# A helical minibinder on the strands of a thioesterase

An exposed glutamate lies on a strand of this site, between a lysine and an isoleucine, with small residues on neighboring strands. The target is a thioesterase family protein from an unclassified Pseudoxanthomonas, possibly one domain of it, and the binder had 93 residues. Every structure and verdict on binding here was computed, not measured.

Target sequence: MSSALSKLAVGLTHEAAMTVETRHLVPSVGSGWPGFADMPPVFATAMLVGFIEQTCIELLRPYYLPGQHSVGTEIAMSHDAPTAAGRQVKAKVELIAVEARMLTFAVEASDDAGVIGGGLHRRALIDVAKFMSRLETRYTR

Starting binder: HRRRRPFSPAFRRRVLRRAVRYYNRFLRDIEAQPGSDNEAEREAIKSEARRLLQPLLRASRDGDDEAFEEAARQFQRALDDGGLPVDLDLERR

Binder helix 1 lay against the target's Ala106, Gly119 and Leu120, helix 2 lay over its Ile96, and both reached its Glu94. Each step mutated the parent, the best binder up to that point.

## Helix 1 across the strands

Step 1 changed leucine 16 to phenylalanine, arginine 17 to tyrosine, asparagine 24 to histidine and leucine 57 to glutamine, and was predicted to impair binding severely. No reliable pose emerged. In the parent, Asn24 hydrogen-bonded to the target's Val107 backbone, Arg17 lay on its Ala76 and Met77, and Leu57 covered its Ile96. New rings may have fitted poorly, and glutamine is a polar partner for isoleucine.

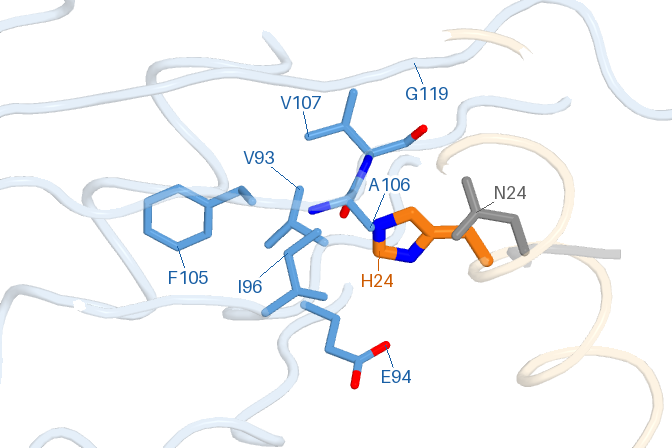
Asparagine 24 to histidine, overlaid on the parent's pose near target Ala106 and Val107, with the old side chain gray, the new orange and target residues blue. Throughout, dashed lines are the polar contacts of just the one model drawn; the discussion ignores those that don't recur across predictions.

Step 2, leucine 16 to isoleucine, arginine 21 to serine, tyrosine 23 to phenylalanine and asparagine 24 to lysine, gave a far poorer predicted binder. It could not be placed with confidence. Arg21 had bonded to the target's Ser78 and Asp80, a reach that serine lacks, and phenylalanine could not repeat Tyr23's hydrogen bond to target Glu94.

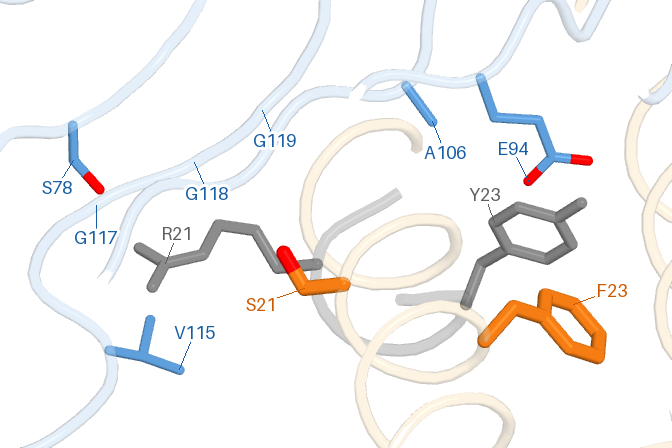
Arginine 21 to serine and tyrosine 23 to phenylalanine, overlaid on the parent's pose near target Ser78 and Glu94.

In step 3, arginine 21 to histidine with tyrosine 22 to aspartate was computed to be unfavorable. His21 made no lasting contact, giving up arginine's bonds and its packing along target Gly117 to Gly119. Position 22 had no stable contact in either form, so the loss at 21 was the likelier cause, although aspartate can also weaken a helix.

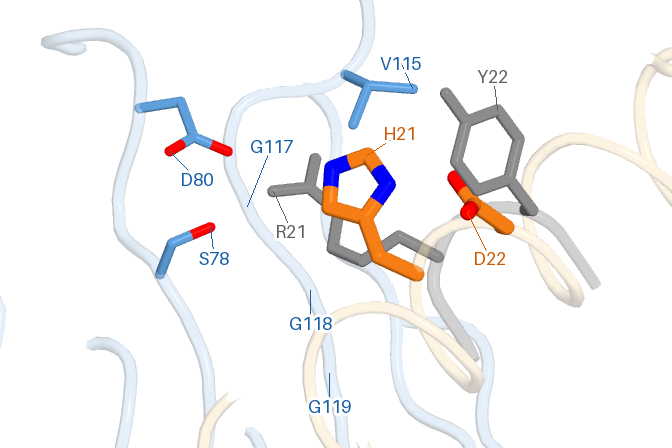
Arginine 21 to histidine and tyrosine 22 to aspartate, with target Ser78, Asp80 and Gly118.

Step 4 combined arginine 13 to leucine, arginine 17 to lysine, leucine 53 to histidine and leucine 57 to alanine, and was predicted to be very damaging. The pose became uncertain. Leu57 had rested on target Ile96 and Leu53 had grazed it, so a polar ring and a short methyl group may have left that hydrophobic residue poorly covered.

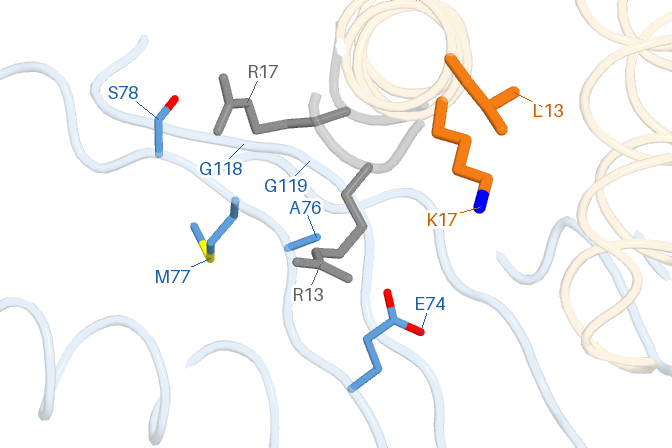
Arginine 17 to lysine and arginine 13 to leucine, overlaid on the parent's pose near target Glu74, Ala76 and Met77.

## The Ala106 patch and its surroundings

Step 5 changed phenylalanine 7 to tyrosine, tyrosine 23 to phenylalanine, asparagine 24 to phenylalanine and arginine 61 to aspartate, and was predicted to improve binding. Phe24 traded a backbone hydrogen bond for packing across the target's Lys92, Ala106, Val107 and Glu108. A flat ring plausibly suits the space above a small alanine, flanked by the carbon stems of charged residues.

Asp61 exchanged a salt bridge with target Glu99 for one with target Arg122, though Glu99's like charge stayed close. Phe23 still leaned on target Glu94 without its hydrogen bond, Arg21 lost its bond to target Ser78, and Tyr7 made no lasting contact. The gain could not be assigned to one mutation, and all four passed into the new parent.

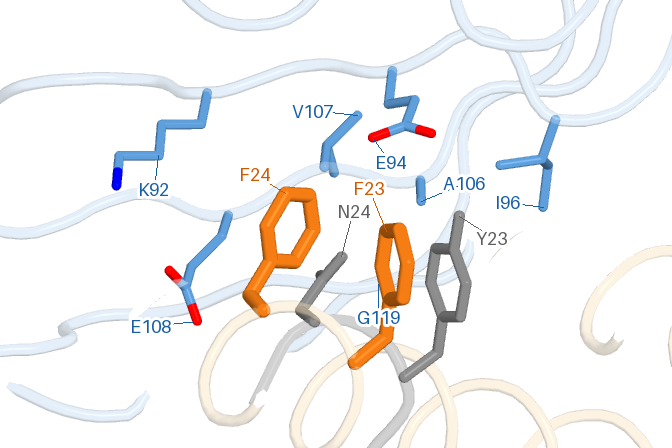
Asparagine 24 to phenylalanine and tyrosine 23 to phenylalanine, with target Lys92, Glu94, Ala106 and Glu108.

Predicted binding fell sharply in step 6, with valine 20 to threonine and glutamine 54 to valine. No trustworthy complex was found. Val20 had nestled against the target's Ala106, Gly119 and Leu120, and Gln54 against its Val10. Threonine has nearly valine's shape, but would put a hydroxyl into a largely nonpolar patch, a plausible cost.

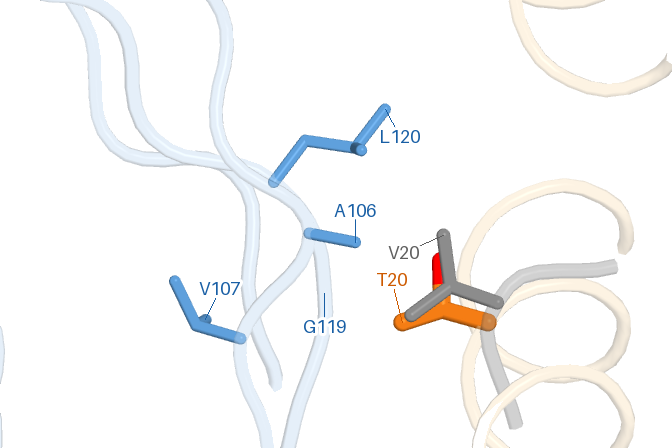
Valine 20 to threonine, with target Ala106, Gly119 and Leu120.

Step 7, phenylalanine 23 to valine, arginine 28 to lysine, arginine 50 to glutamate and leucine 53 to phenylalanine, was computed to be highly unfavorable. The binder found no settled position. Phe23 and Arg50 had both lain against target Glu94, with Arg50 forming a salt bridge. Shrinking one and reversing the other's charge probably replaced attraction with repulsion.

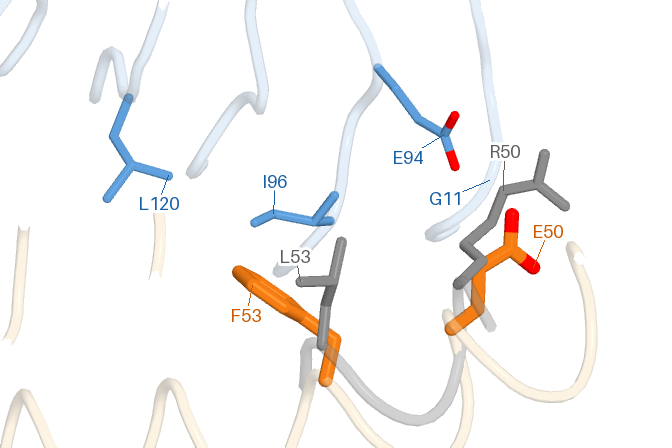
Arginine 50 to glutamate and leucine 53 to phenylalanine, overlaid on the parent's pose near target Glu94 and Ile96.

Arginine 28 to tyrosine and aspartate 61 to serine, in step 8, were predicted to diminish binding greatly. The model gave no dependable pose. The parent's Arg28 paired with target Glu108, and its Asp61 with target Arg122. Neutral replacements could form neither salt bridge, which may have outweighed any relief from nearby like charges.

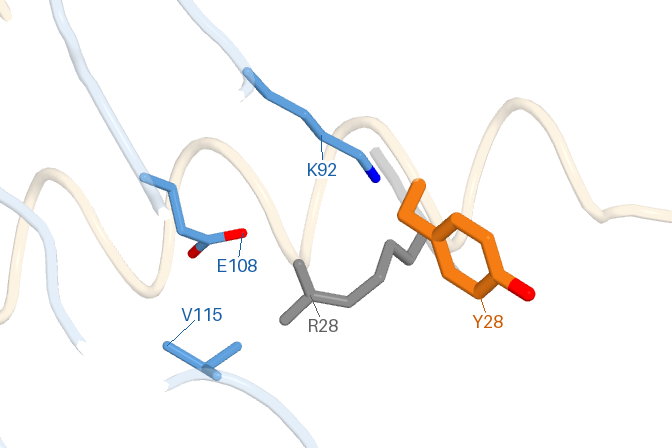
Arginine 28 to tyrosine, with target Lys92, Glu108 and Val115.

Step 9 made arginine 13 to tyrosine, phenylalanine 24 to asparagine, leucine 57 to aspartate and aspartate 61 to arginine, yielding a much poorer predicted binder. Its placement was unresolved. Positions 24 and 61 reverted to residues the starting pose had accommodated, so the other mutations probably contributed. Asp57 would put charge where leucine had touched the target's Ile96 and Thr104, and Tyr13 could not keep a salt bridge to its Glu74.

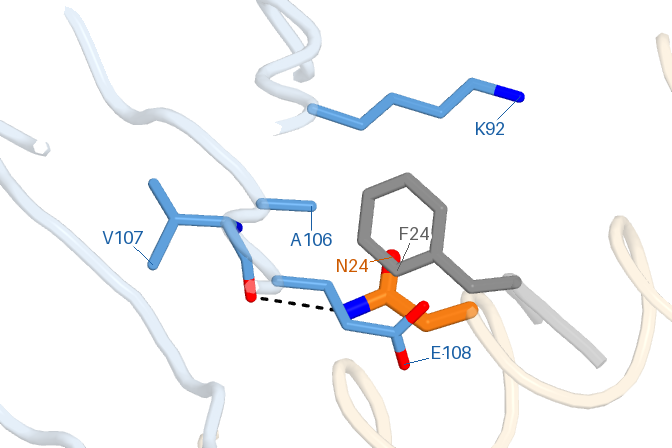
Phenylalanine 24 to asparagine, with target Lys92, Ala106, Val107 and Glu108.

## Around Glu94 and Ile96

In step 10, leucine 27 to lysine with leucine 84 to phenylalanine was predicted to be advantageous. Leu27 had only brushed target Glu94, whereas Lys27 formed a salt bridge with it, adding a positive partner alongside Arg50. Leu57 also gained packing on target Arg122. Loop position 84 had no stable target contact before or after, making lysine the likelier contributor, though it was not tested alone. Both mutations were carried forward.

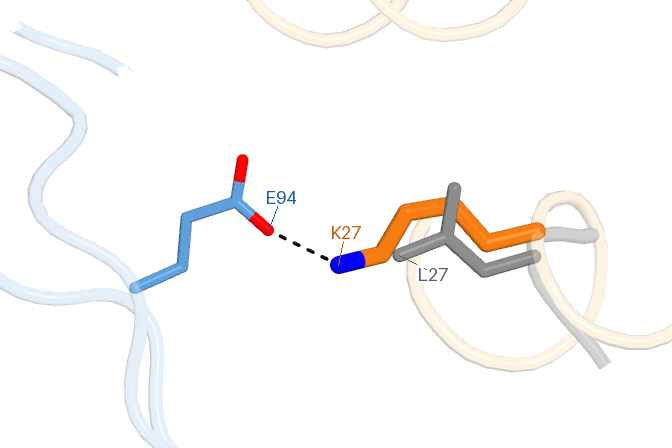
Leucine 27 to lysine, with target Glu94.

Step 11 changed valine 20 to arginine, phenylalanine 23 to isoleucine, leucine 53 to isoleucine and leucine 57 to glycine, and was predicted to be severely damaging. No convincing pose remained. A long, charged arginine probably could not fit where Val20 met the target's Ala106 and Leu120. Glycine also removed the side chain that had touched its Thr104 and Arg122, and tends to loosen helices.

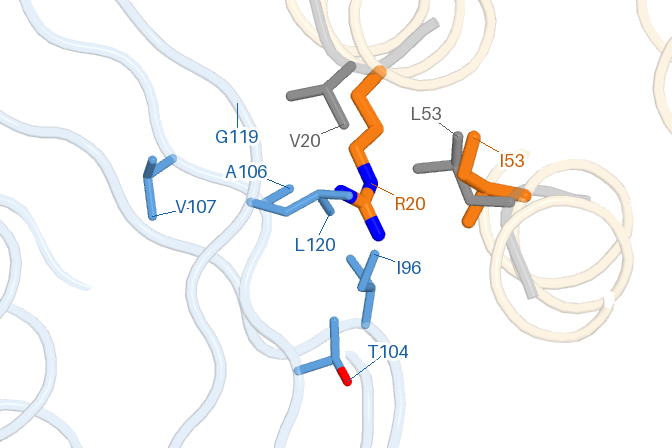
Valine 20 to arginine and leucine 53 to isoleucine, overlaid on the parent's pose near target Ile96, Ala106 and Leu120.

A large drop in predicted binding followed step 12: leucine 16 to lysine, arginine 50 to lysine, leucine 57 to tyrosine and aspartate 61 to tyrosine. The complex was poorly defined. Lys50 kept the charge but lacked the flat guanidinium group of an arginine that had spanned the target's Val10, Gly11, Glu94 and Ile96. Lys16 may have suited target Leu120 less than leucine did, and Tyr61 forfeited a salt bridge.

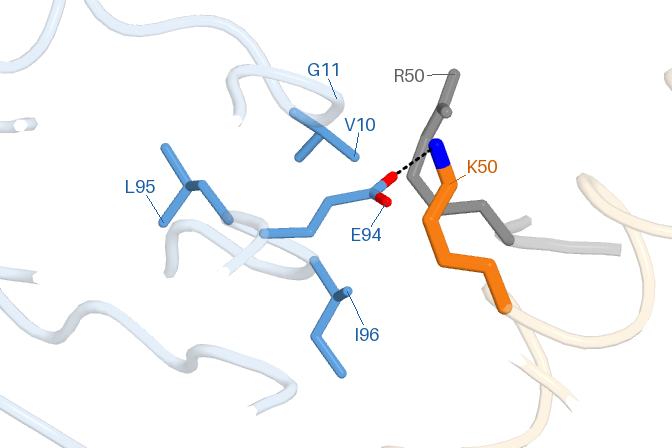
Arginine 50 to lysine, with target Val10, Gly11, Glu94 and Ile96.

Step 13, phenylalanine 24 to leucine, arginine 28 to glutamine, arginine 50 to serine and glutamine 54 to methionine, was computed to be strongly unfavorable. The docking was again uncertain. The mutations removed the charges paired with the target's Glu108 and Glu94, the amide bonded to its Ile96 backbone, and the ring over its Ala106. Any of these could have mattered.

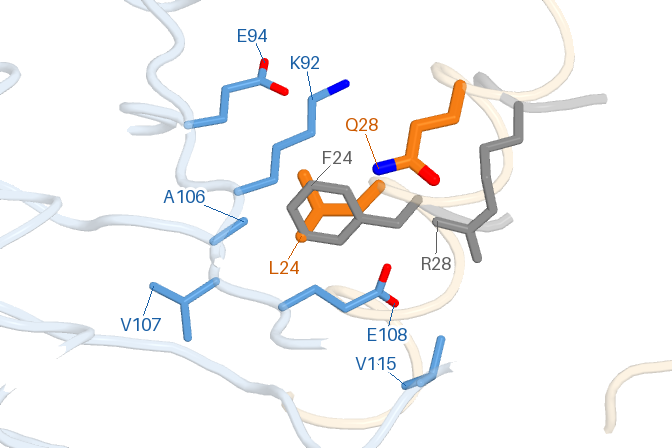
Phenylalanine 24 to leucine and arginine 28 to glutamine, with target Lys92, Ala106 and Glu108.

With arginine 21 to tyrosine, phenylalanine 24 to valine, leucine 53 to aspartate and glutamine 54 to isoleucine, step 14 was predicted to impair binding heavily. No arrangement was credible. Valine probably covered less of the strands than Phe24, Tyr21 lacked the charge to pair with target Asp80, and Asp53 would set a carboxylate where leucine had met target Ile96.

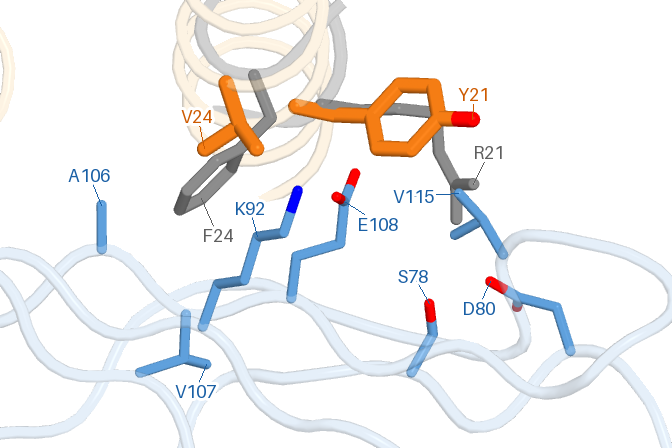
Phenylalanine 24 to valine and arginine 21 to tyrosine, overlaid on the parent's pose near target Asp80 and Ala106.

## The charged rim

Step 15, lysine 27 to glutamate and aspartate 61 to lysine, produced a far poorer predicted binder. Each reversed charge ended up near a former partner that would now repel it: Glu27 by target Glu94, and Lys61 by target Arg122. They found new salt bridges, to the target's Lys92 and Glu74 respectively, while Arg13 lost its own to Glu74. The new pairings evidently did not compensate.

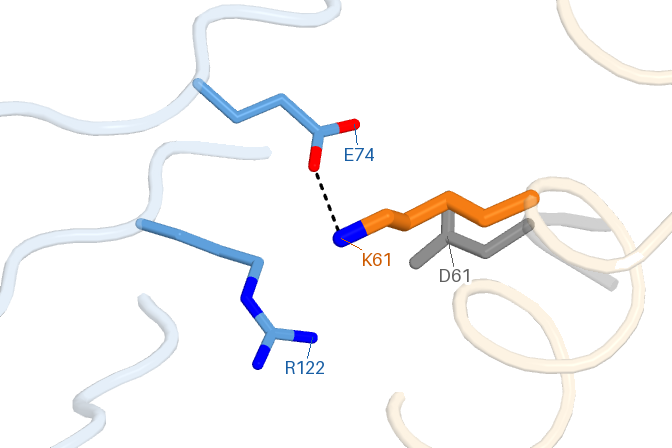
Aspartate 61 to lysine, with the parent overlaid on the new pose near target Glu74 and Arg122.

Step 16 changed arginine 13 to glutamine, arginine 17 to isoleucine, arginine 28 to glutamine and arginine 50 to methionine, and was predicted to diminish binding. Ile17 preserved arginine's packing, Gln13 lay on target Ala76, and Met50 still touched the target's Val10 and Ile96. Salt bridges to its Glu74, Glu108 and Glu94 vanished, however, suggesting that packing could hold the pose without fully replacing the charges.

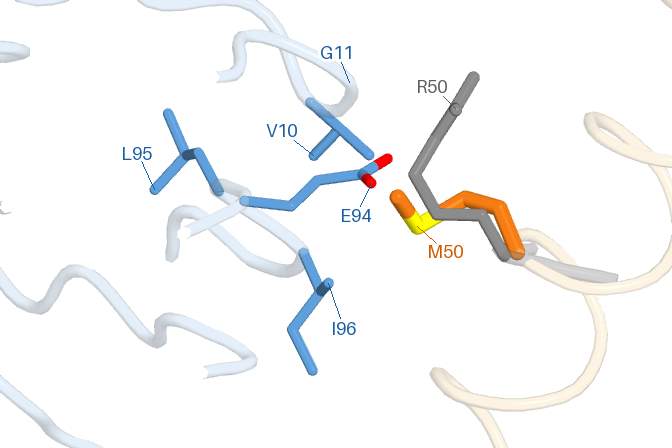
Arginine 50 to methionine, with target Val10, Glu94 and Ile96.

Arginine 13 to glycine, aspartate 29 to histidine, glutamine 54 to valine and leucine 57 to valine, in step 17, were predicted to boost binding. Gly13 gave up the salt bridge to target Glu74 but also removed a positive charge near target Arg122. Val54 lost glutamine's backbone hydrogen bond, both new valines touched the target only lightly, and His29 made no lasting contact. Elsewhere, Arg58 gained a salt bridge to target Glu99, and Arg17 shifted toward target Ser78.

Better charge matching may have helped, but the contacts did not clearly explain the gain. All four mutations were kept. Valine's acceptance at 54 also pointed to Thr20 as the likelier problem in step 6.

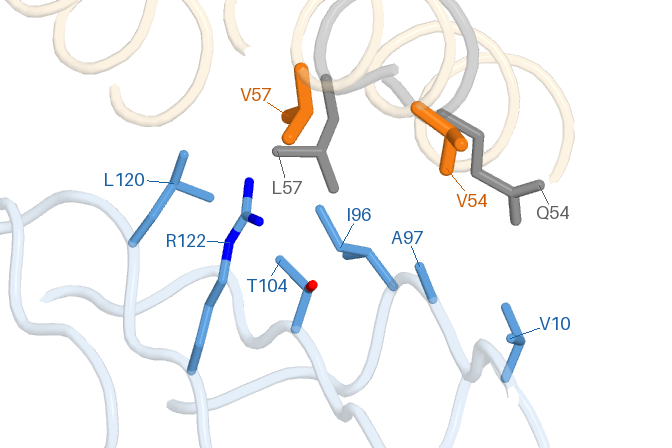
Leucine 57 to valine and glutamine 54 to valine, with target Ile96, Ala97, Leu120 and Arg122.

## The whole interface

The step 17 design, carrying the mutations of steps 5, 10 and 17, was the best overall. It was a far better predicted binder than the start, with a confidently modelled interface.

Final binder: HRRRRPYSPAFRGRVLRRAVRYFFRFKRHIEAQPGSDNEAEREAIKSEARRLLVPLVRASDDGDDEAFEEAARQFQRALDDGGFPVDLDLERR

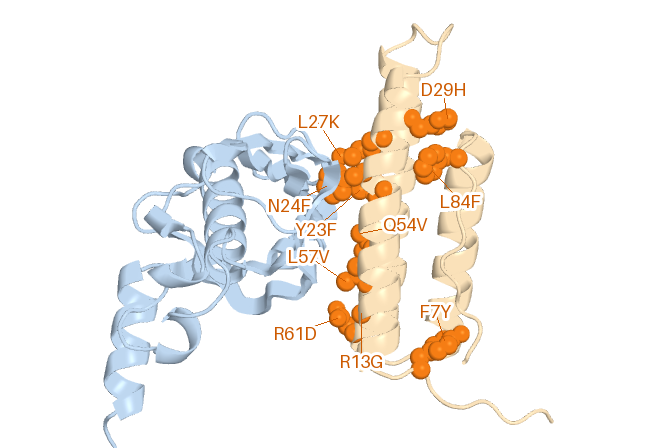
The final complex, with the target pale blue, the binder pale orange and side chains that differ from the start as orange spheres.

Since mutations always came in groups, individual preferences remain inferences. The predictions favor a nonpolar center: a compact valine at binder position 20 over the target's Ala106, Gly119 and Leu120, a phenylalanine at 24 beside it, and leucines at 16 and 53 on the target's Leu120 and Ile96. Target Glu94 is best served by a ring at 23 and positive partners at 27 and 50, where arginine also supplies broad packing. At the rim, the predictions favor binder Arg28, Arg58 and Asp61 opposite the target's Glu108, Glu99 and Arg122.

Binder positions 13, 54 and 57 accepted smaller residues together. The changes to avoid, by these predictions, are polar or bulky residues at 20, polar residues against target Ile96, and the loss or reversal of the charges facing its Glu94, Glu108 and Arg122.